Biochemist: A phenylalanine juts from a helix of our target, a terminase from Eubacteriales, and a 67-residue minibinder is modelled around it.

The target is: MSGNLVKKGQVGALQTLENFIFQTGLENVKTSINTKTGTASITGSKDGYQYTTTVKREKHGVVQTQASFETNLGKEALISQVKQLLKEGYRQREVADMLGISQSLVSKYSRY

The starting binder is: MTIKRYPYSEAAYLKLFELIKNNPGFIEEVKKNQKNPEEAIQNALAALLLPLLEEFEKSGEDYTYEQ

Here is the predicted structure of the unmutated complex.
């Protein structure tokens, strides 16, 4: 398979996604592809909410996760959400992306 | 907060991907016709993410972009 053809497919899929994102009005968008885990995610904010959409290849299919969180929570509520998400098995980086905060803040809040 | 997890057929994702790709007015139709347009937009994002993942899997490369 030509590397030039593979690059064209990647560019085309990115262009389609970027055009759609632009129409959504989402801000501070982050897109991530991890081919080692078979995971793709996008996060963005709109109207006081942080949205996360994730697809992950599992053994027998694809699983979608949709998450939404208010962005203007008080410190105590945010600490509670950090702890709950970590208890559910999300990694600190994933929690940071889902809540729209730094991984260092997730680490700090995990210790309270 | 809301977290939803559910399996989805690849065929349904591919069909939705083609509808979005070929319909520049898709978001306006969703906003007009859906009671929960944010959920529908997240479904559309998932449908766009799967072919993107497939393209990067061809090379084994990871990808990250921040706006």
């Amino acid at each position: 398979m030509s590397g030039n053809l593979v690059k064209k497919g990647q560019v085309g899929a990115l262009q389609t996604l970027e055009n759609f994102i632009f129409q959504t009005g989402l801000e501070n968008v982050k897109t991530s592809i991890n081919t080692k885990t078979g995971t793709a995610s996008i996060t963005g904010s709109k109207d006081g909410y942080q949205y996360t959409t994730t697809v992950k290849r599992e053994k027998h299919g694809v699983v979608q996760t949709q998450a939404s969180f208010e962005t203007n929570l008080g410190k105590e509520a945010l600490i509670s959400q950090v702890k709950q998400l970590l208890k559910e098995g999300y990694r600190q980086r994933e929690v940071a992306d889902m809540l729209g905060i730094s991984q260092s803040l997730v680490s700090k809040y995990s210790r309270y | 907060m809301t977290i939803k997890r559910y399996p989805y057929s690849e065929a349904a994702y591919l069909k939705l991907f083609e509808l979005i790709k070929n319909n520049p007015g898709f978001i306006e139709e969703v906003k007009k016709n859906q009671k929960n347009p944010e959920e529908a937009i997240q479904n559309a994002l998932a449908a766009l993410l799967l072919p993107l993942l497939e393209e990067f899997e061809k090379s084994g490369e990871d990808y990250t972009y921040e706006q």

Structural biologist: That is target Phe20. Every structure and effect we discuss is computed, by predicting the complex and assessing its interface, rather than measured.

Biochemist: Binder Leu52 rests against target Ala13, Leu14 and Ile33. What does Leu52Ala do?

Structural biologist: Predicted affinity is about the same, so leucine stays. Alanine only grazes Ala13 and Ile33; neighboring side chains may cover this patch adequately.

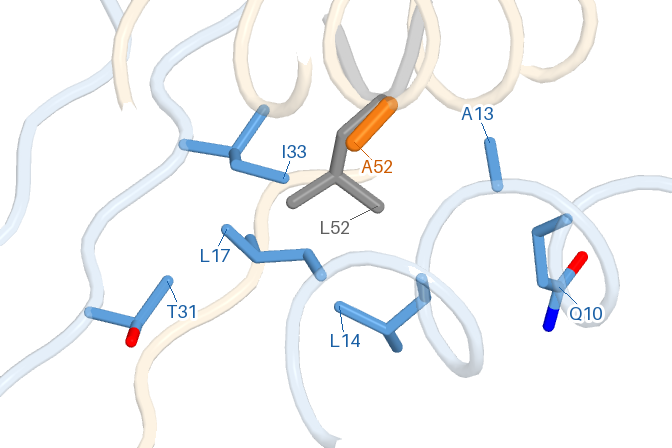
Leu52Ala near target Ala13, Leu14 and Ile33, with the old side chain gray, the new orange and target residues blue. Here and below, any dashes link polar atoms that lie close in one sampled model; the text goes by what most predictions agree on, which may be fewer bonds.

Biochemist: And Pro24Ser/Leu49His? Pro24 brushes target Gln23, while Leu49 lies on target Ala40, Ser41, Ile42 and Thr53.

Structural biologist: The pair is predicted to impair binding severely, and the binder cannot be placed reliably. Burying polar histidine is a plausible cause, though neither mutation is isolated.

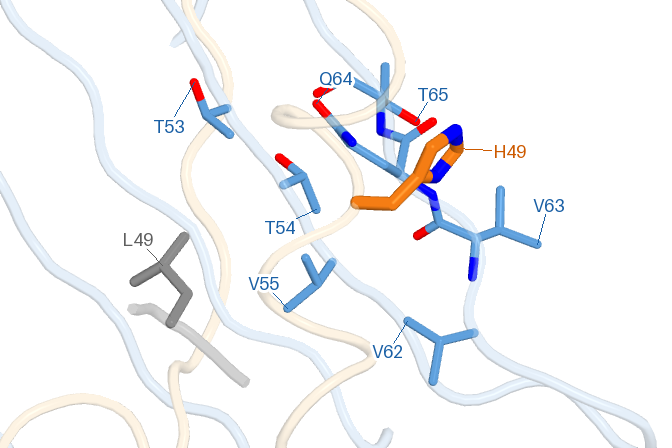
Leu49His overlaid on the earlier pose, near target Thr53, Val55 and Gln64.

Biochemist: What about Leu45Tyr/Glu54Trp/Tyr63Ser? Leu45 touches target Phe20, Ile42 and Thr53, Glu54 forms a salt bridge with target Arg57, and Tyr63 covers target Leu14, Thr31 and Ile33.

Structural biologist: It is computed to be neutral and is dropped. Tyr45 reaches more of the target and Trp54 leans on Arg57, but Ser63 loses the packing and a backbone hydrogen bond to Ile33. Gains and losses may cancel.

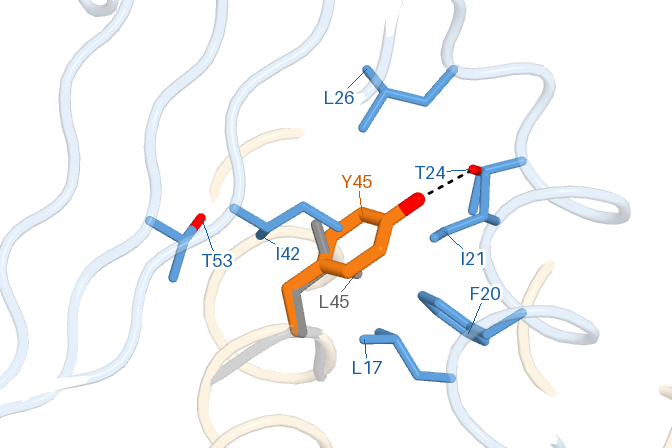
Leu45Tyr among target Leu17, Phe20, Ile21 and Thr24.

Biochemist: Thr2His/Glu61Asn/Asp62Leu? Thr2 pairs backbones with target Ser68. Glu61 and Asp62 form salt bridges with target Lys7 and Lys36 respectively, and Asp62 hydrogen-bonds to target Thr35.

Structural biologist: That is expected to hurt. His2 keeps the pairing and the Asn61 backbone bonds to Thr35, but Leu62 merely rests on target Asn34. Losing the acidic loop's polar contacts probably matters.

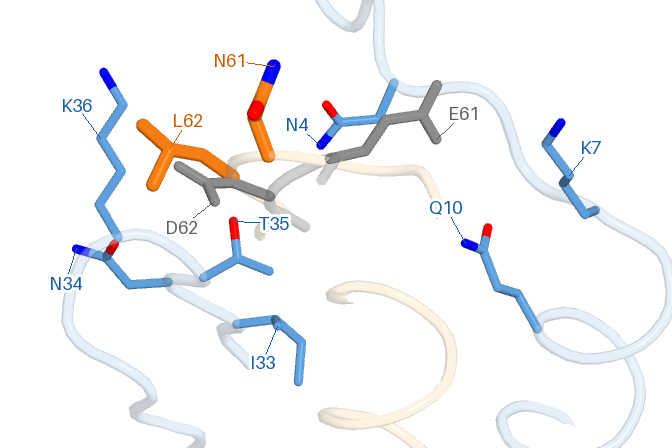
Asp62Leu and Glu61Asn near target Lys7, Asn34, Thr35 and Lys36.

Biochemist: Binder Ala46 sits against target Gln64. How does Ala46Trp fare?

Structural biologist: Predicted affinity is lower. Tryptophan adds contact with target Val55, but binder Tyr13 loses its hydrogen bond to Gln64, which suggests crowding.

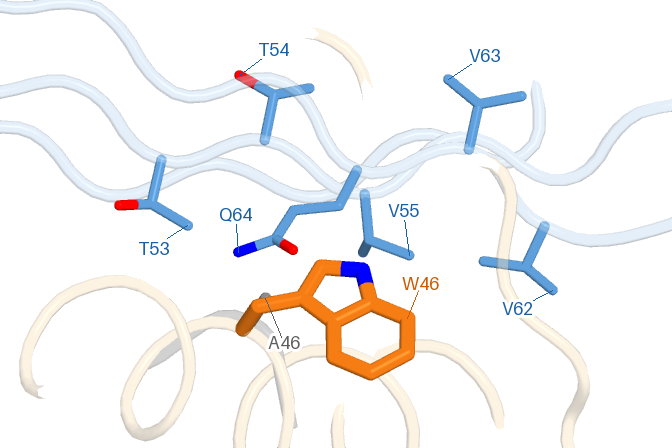
Ala46Trp beside target Val55 and Gln64.

Biochemist: And Asn43His/Leu45Tyr/Tyr65Ala? Asn43 hydrogen-bonds to target Gln66, Leu45 occupies the Phe20 patch, and Tyr65 pairs backbones with target Thr31.

Structural biologist: This mutant is predicted to improve binding and becomes the running best. His43 bonds to target Gln64 and Gln66, and Ala65 keeps the pairing. Tyr45 adds target Leu17, Ile21, Thr24 and Leu26, hydrogen-bonding to Thr24. A ring with a hydroxyl seems suited to this greasy pocket with a polar edge, but no single mutation can take the credit.

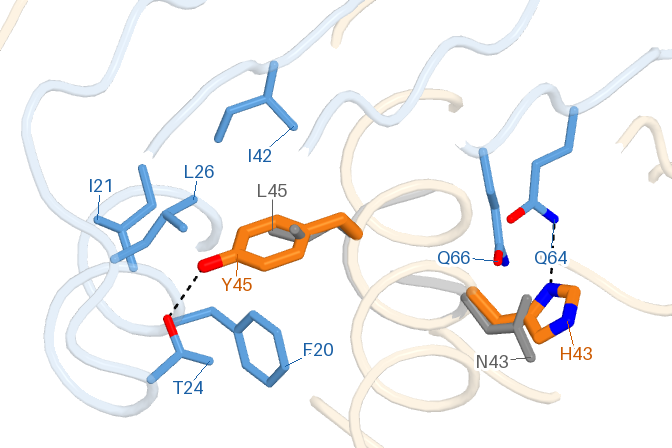
Leu45Tyr and Asn43His with target Phe20, Thr24, Gln64 and Gln66.

Biochemist: On that background, Ile41Lys/Glu57Lys? Ile41 skims target Phe20 and Thr24; Glu57 touches target Thr35 and forms a salt bridge with target Arg57.

Structural biologist: It is computed to be unfavorable. Lys57 puts a positive charge beside the arginine, so repulsion is a likely factor, though Lys41, just reaching Phe20, may contribute.

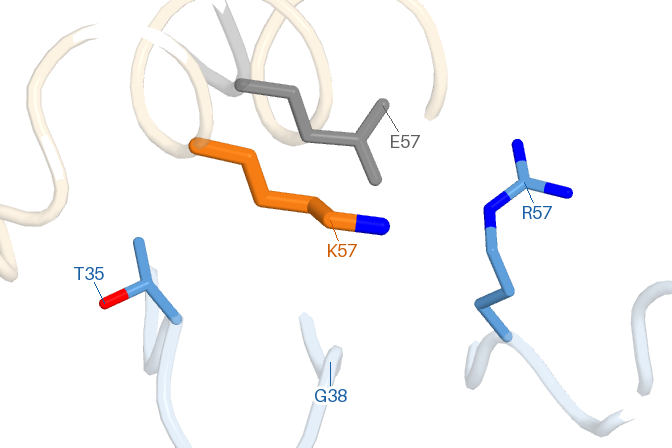
Glu57Lys near target Thr35 and Arg57.

Biochemist: Glu54Trp/Asp62Tyr? Those acids engage target Arg57 and the target's Asn34–Thr35 stretch, respectively.

Structural biologist: Predicted affinity is far lower, with no dependable model of the complex. Trp54 appears in an earlier neutral mutant, so suspicion falls on replacing the small, hydrogen-bonding Asp62.

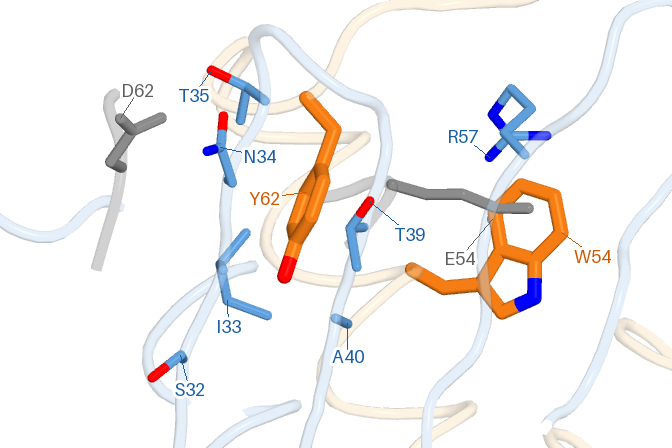
Asp62Tyr and Glu54Trp overlaid on the earlier pose, near target Asn34, Thr35 and Arg57.

Biochemist: What about Glu57Ser, replacing the glutamate that meets target Thr35 and Arg57?

Structural biologist: It is predicted to be harmless, but is not adopted. Serine loses the salt bridge and hardly reaches Thr35, so that bridge looks dispensable.

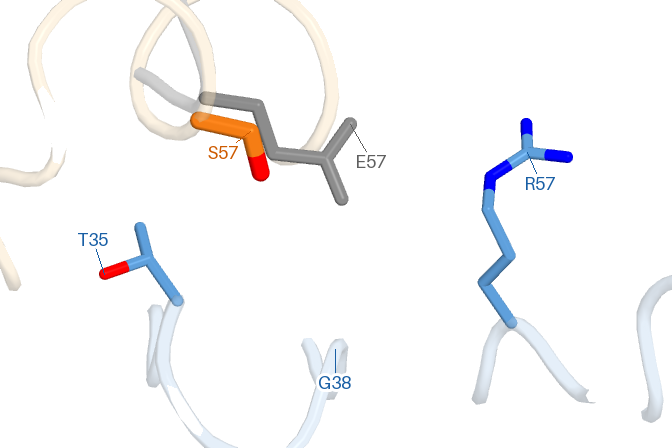
Glu57Ser near target Thr35, Gly38 and Arg57.

Biochemist: Pro7, in the binder's first strand, only grazes target Val62. Pro7Tyr?

Structural biologist: That is expected to help, and it joins the running best. Tyrosine lies against target Val63. The added surface may be responsible, or the strand may pair more comfortably without proline.

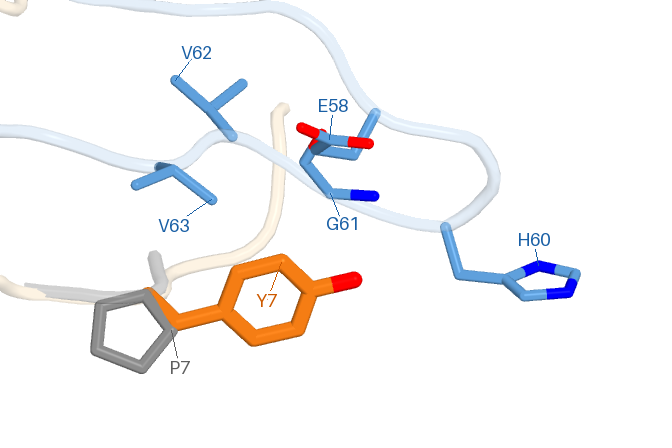
Pro7Tyr beside target Val62 and Val63.

Biochemist: Then Tyr7Trp/Phe17Val? Tyr7 has that Val63 contact, and binder Phe17 brushes target Thr16.

Structural biologist: Predicted affinity hardly moves, so Tyr7 and Phe17 stay. Trp7 shifts to target His60 and Gly61, while Val17 makes no consistent contact. Either aromatic seems acceptable at position 7.

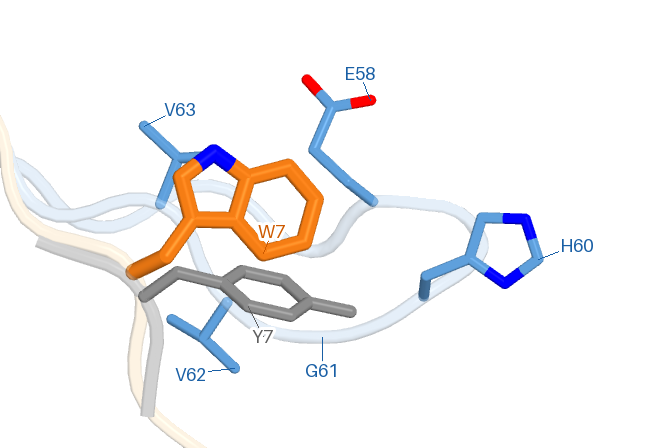
Tyr7Trp near target His60, Gly61 and Val63.

Biochemist: Gln42Met? The glutamine hydrogen-bonds to target Thr53 and the backbones of target Thr52 and Ala67.

Structural biologist: The swap is computed to be neutral and is left out. Methionine nestles against target Tyr51, Gln66 and Ala67, perhaps repaying the lost bonds with packing.

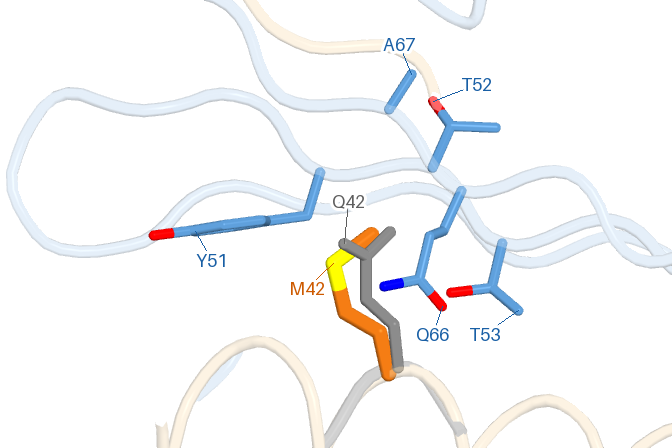
Gln42Met among target Tyr51, Thr53, Gln66 and Ala67.

Biochemist: Binder Phe56 contacts target Gln10, Leu14 and Ile33. What of Phe56Tyr?

Structural biologist: Little change in binding is predicted, and phenylalanine stays. Tyrosine retains only Ile33; contacts gained elsewhere may compensate.

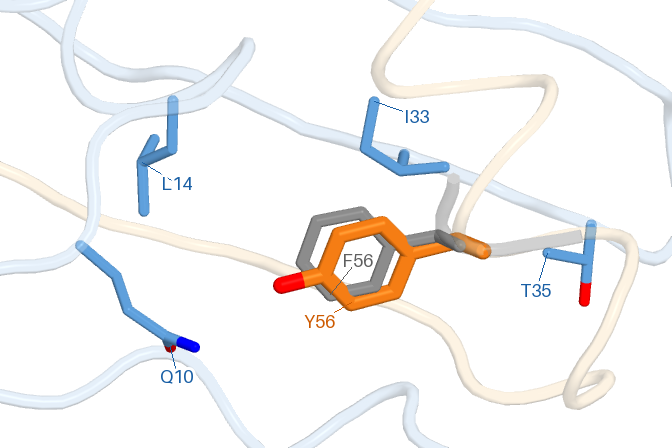
Phe56Tyr near target Gln10, Leu14 and Ile33.

Biochemist: Thr2Ser/Tyr8Ser? These pair backbones with target Ser68 and Val62, respectively.

Structural biologist: Predicted affinity is higher, and both enter the running best. The serines keep the same pairings, and binder Ile3 gains target Tyr90. The contacts don't clearly explain the gain.

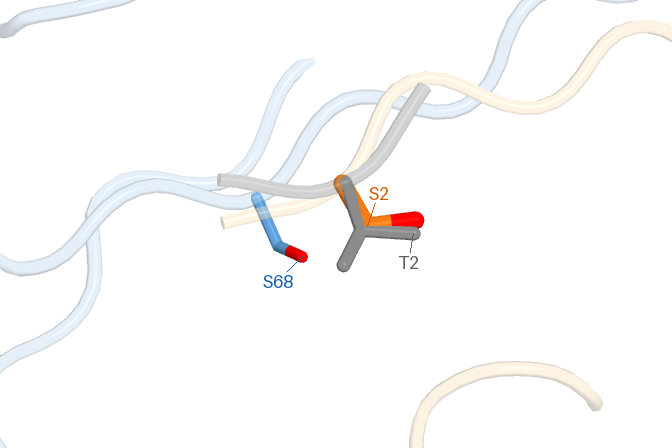
Thr2Ser beside target Ser68.

Biochemist: And Tyr13Arg/Ile41Val/Leu53Ala? Tyr13 touches target Val62 and bonds to target Gln64, Ile41 skims target Phe20, and Leu53 covers target Gly38 and Thr39.

Structural biologist: Together they are predicted to be harmful. Arg13 keeps both partners and Val41 meets Phe20, but Ala53 contacts target Ile33 instead, and binder Gly60 loses its bonds to target Thr35 and Lys36. Shrinking Leu53 may loosen that region, though the mutations are not separated.

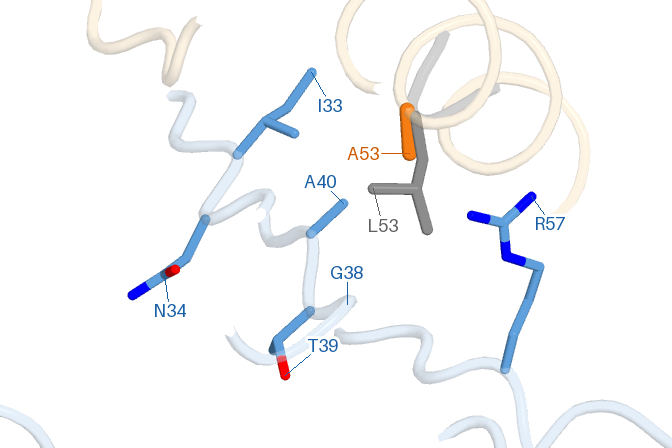
Leu53Ala near target Ile33, Gly38 and Thr39.

Biochemist: Binder Glu10 forms a salt bridge with target Arg57. Glu10Leu?

Structural biologist: It is expected to make no real difference and is not kept. Leucine settles on target Val62, apparently an even trade for the bridge.

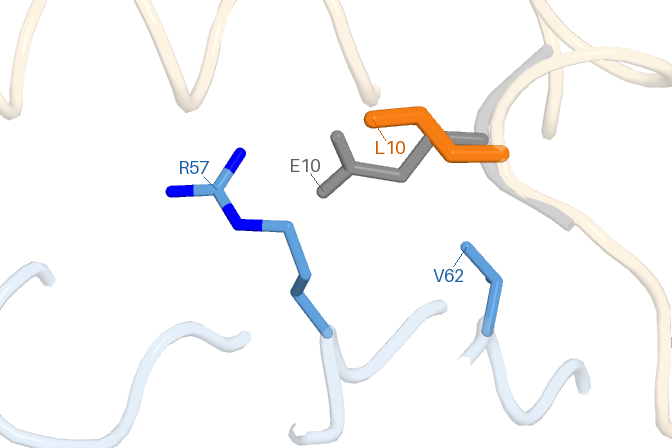
Glu10Leu with target Arg57 and Val62.

Biochemist: Which design comes out best overall?

Structural biologist: The one carrying Thr2Ser/Pro7Tyr/Tyr8Ser/Asn43His/Leu45Tyr/Tyr65Ala. Its predicted affinity is far higher than the starting binder's, and its interface is modelled with confidence.

Its sequence is: MSIKRYYSSEAAYLKLFELIKNNPGFIEEVKKNQKNPEEAIQHAYAALLLPLLEEFEKSGEDYTAEQ

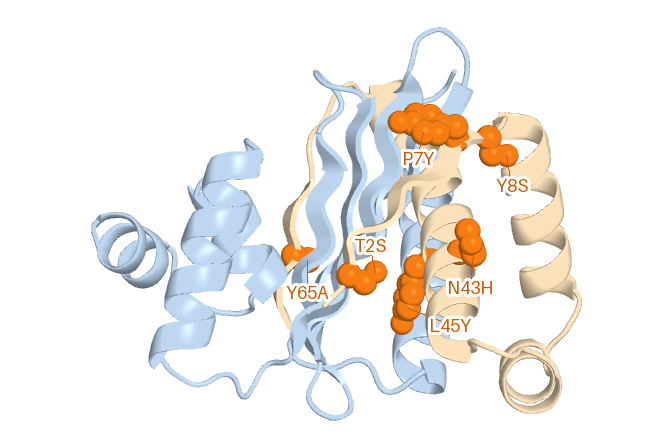
The final complex, with the target pale blue, the binder pale orange and side chains that differ from the start as orange spheres.

Biochemist: So what does this target want from a binder?

Structural biologist: The predictions favor a hydrophobic helical face flanked by two strands that pair with the target's own. Binder Ile20, Phe26, Ile27, Ala44, Tyr45 and Leu48 surround target Phe20, while binder Leu49 and Leu53 cover the adjoining sheet. They also favor an aromatic over proline at binder position 7, a small residue at 46 and, on evidence from combined mutations, Tyr45, a hydrogen-bonding His43 and Asp62. Small side chains suffice at 2, 8 and 65, where the backbone does the pairing, and 42, 52 and 56 tolerate some change.

They argue against bulk at 46 and, less certainly, histidine at 49, alanine at 53, a positive charge facing target Arg57, and leucine or tyrosine in place of Asp62.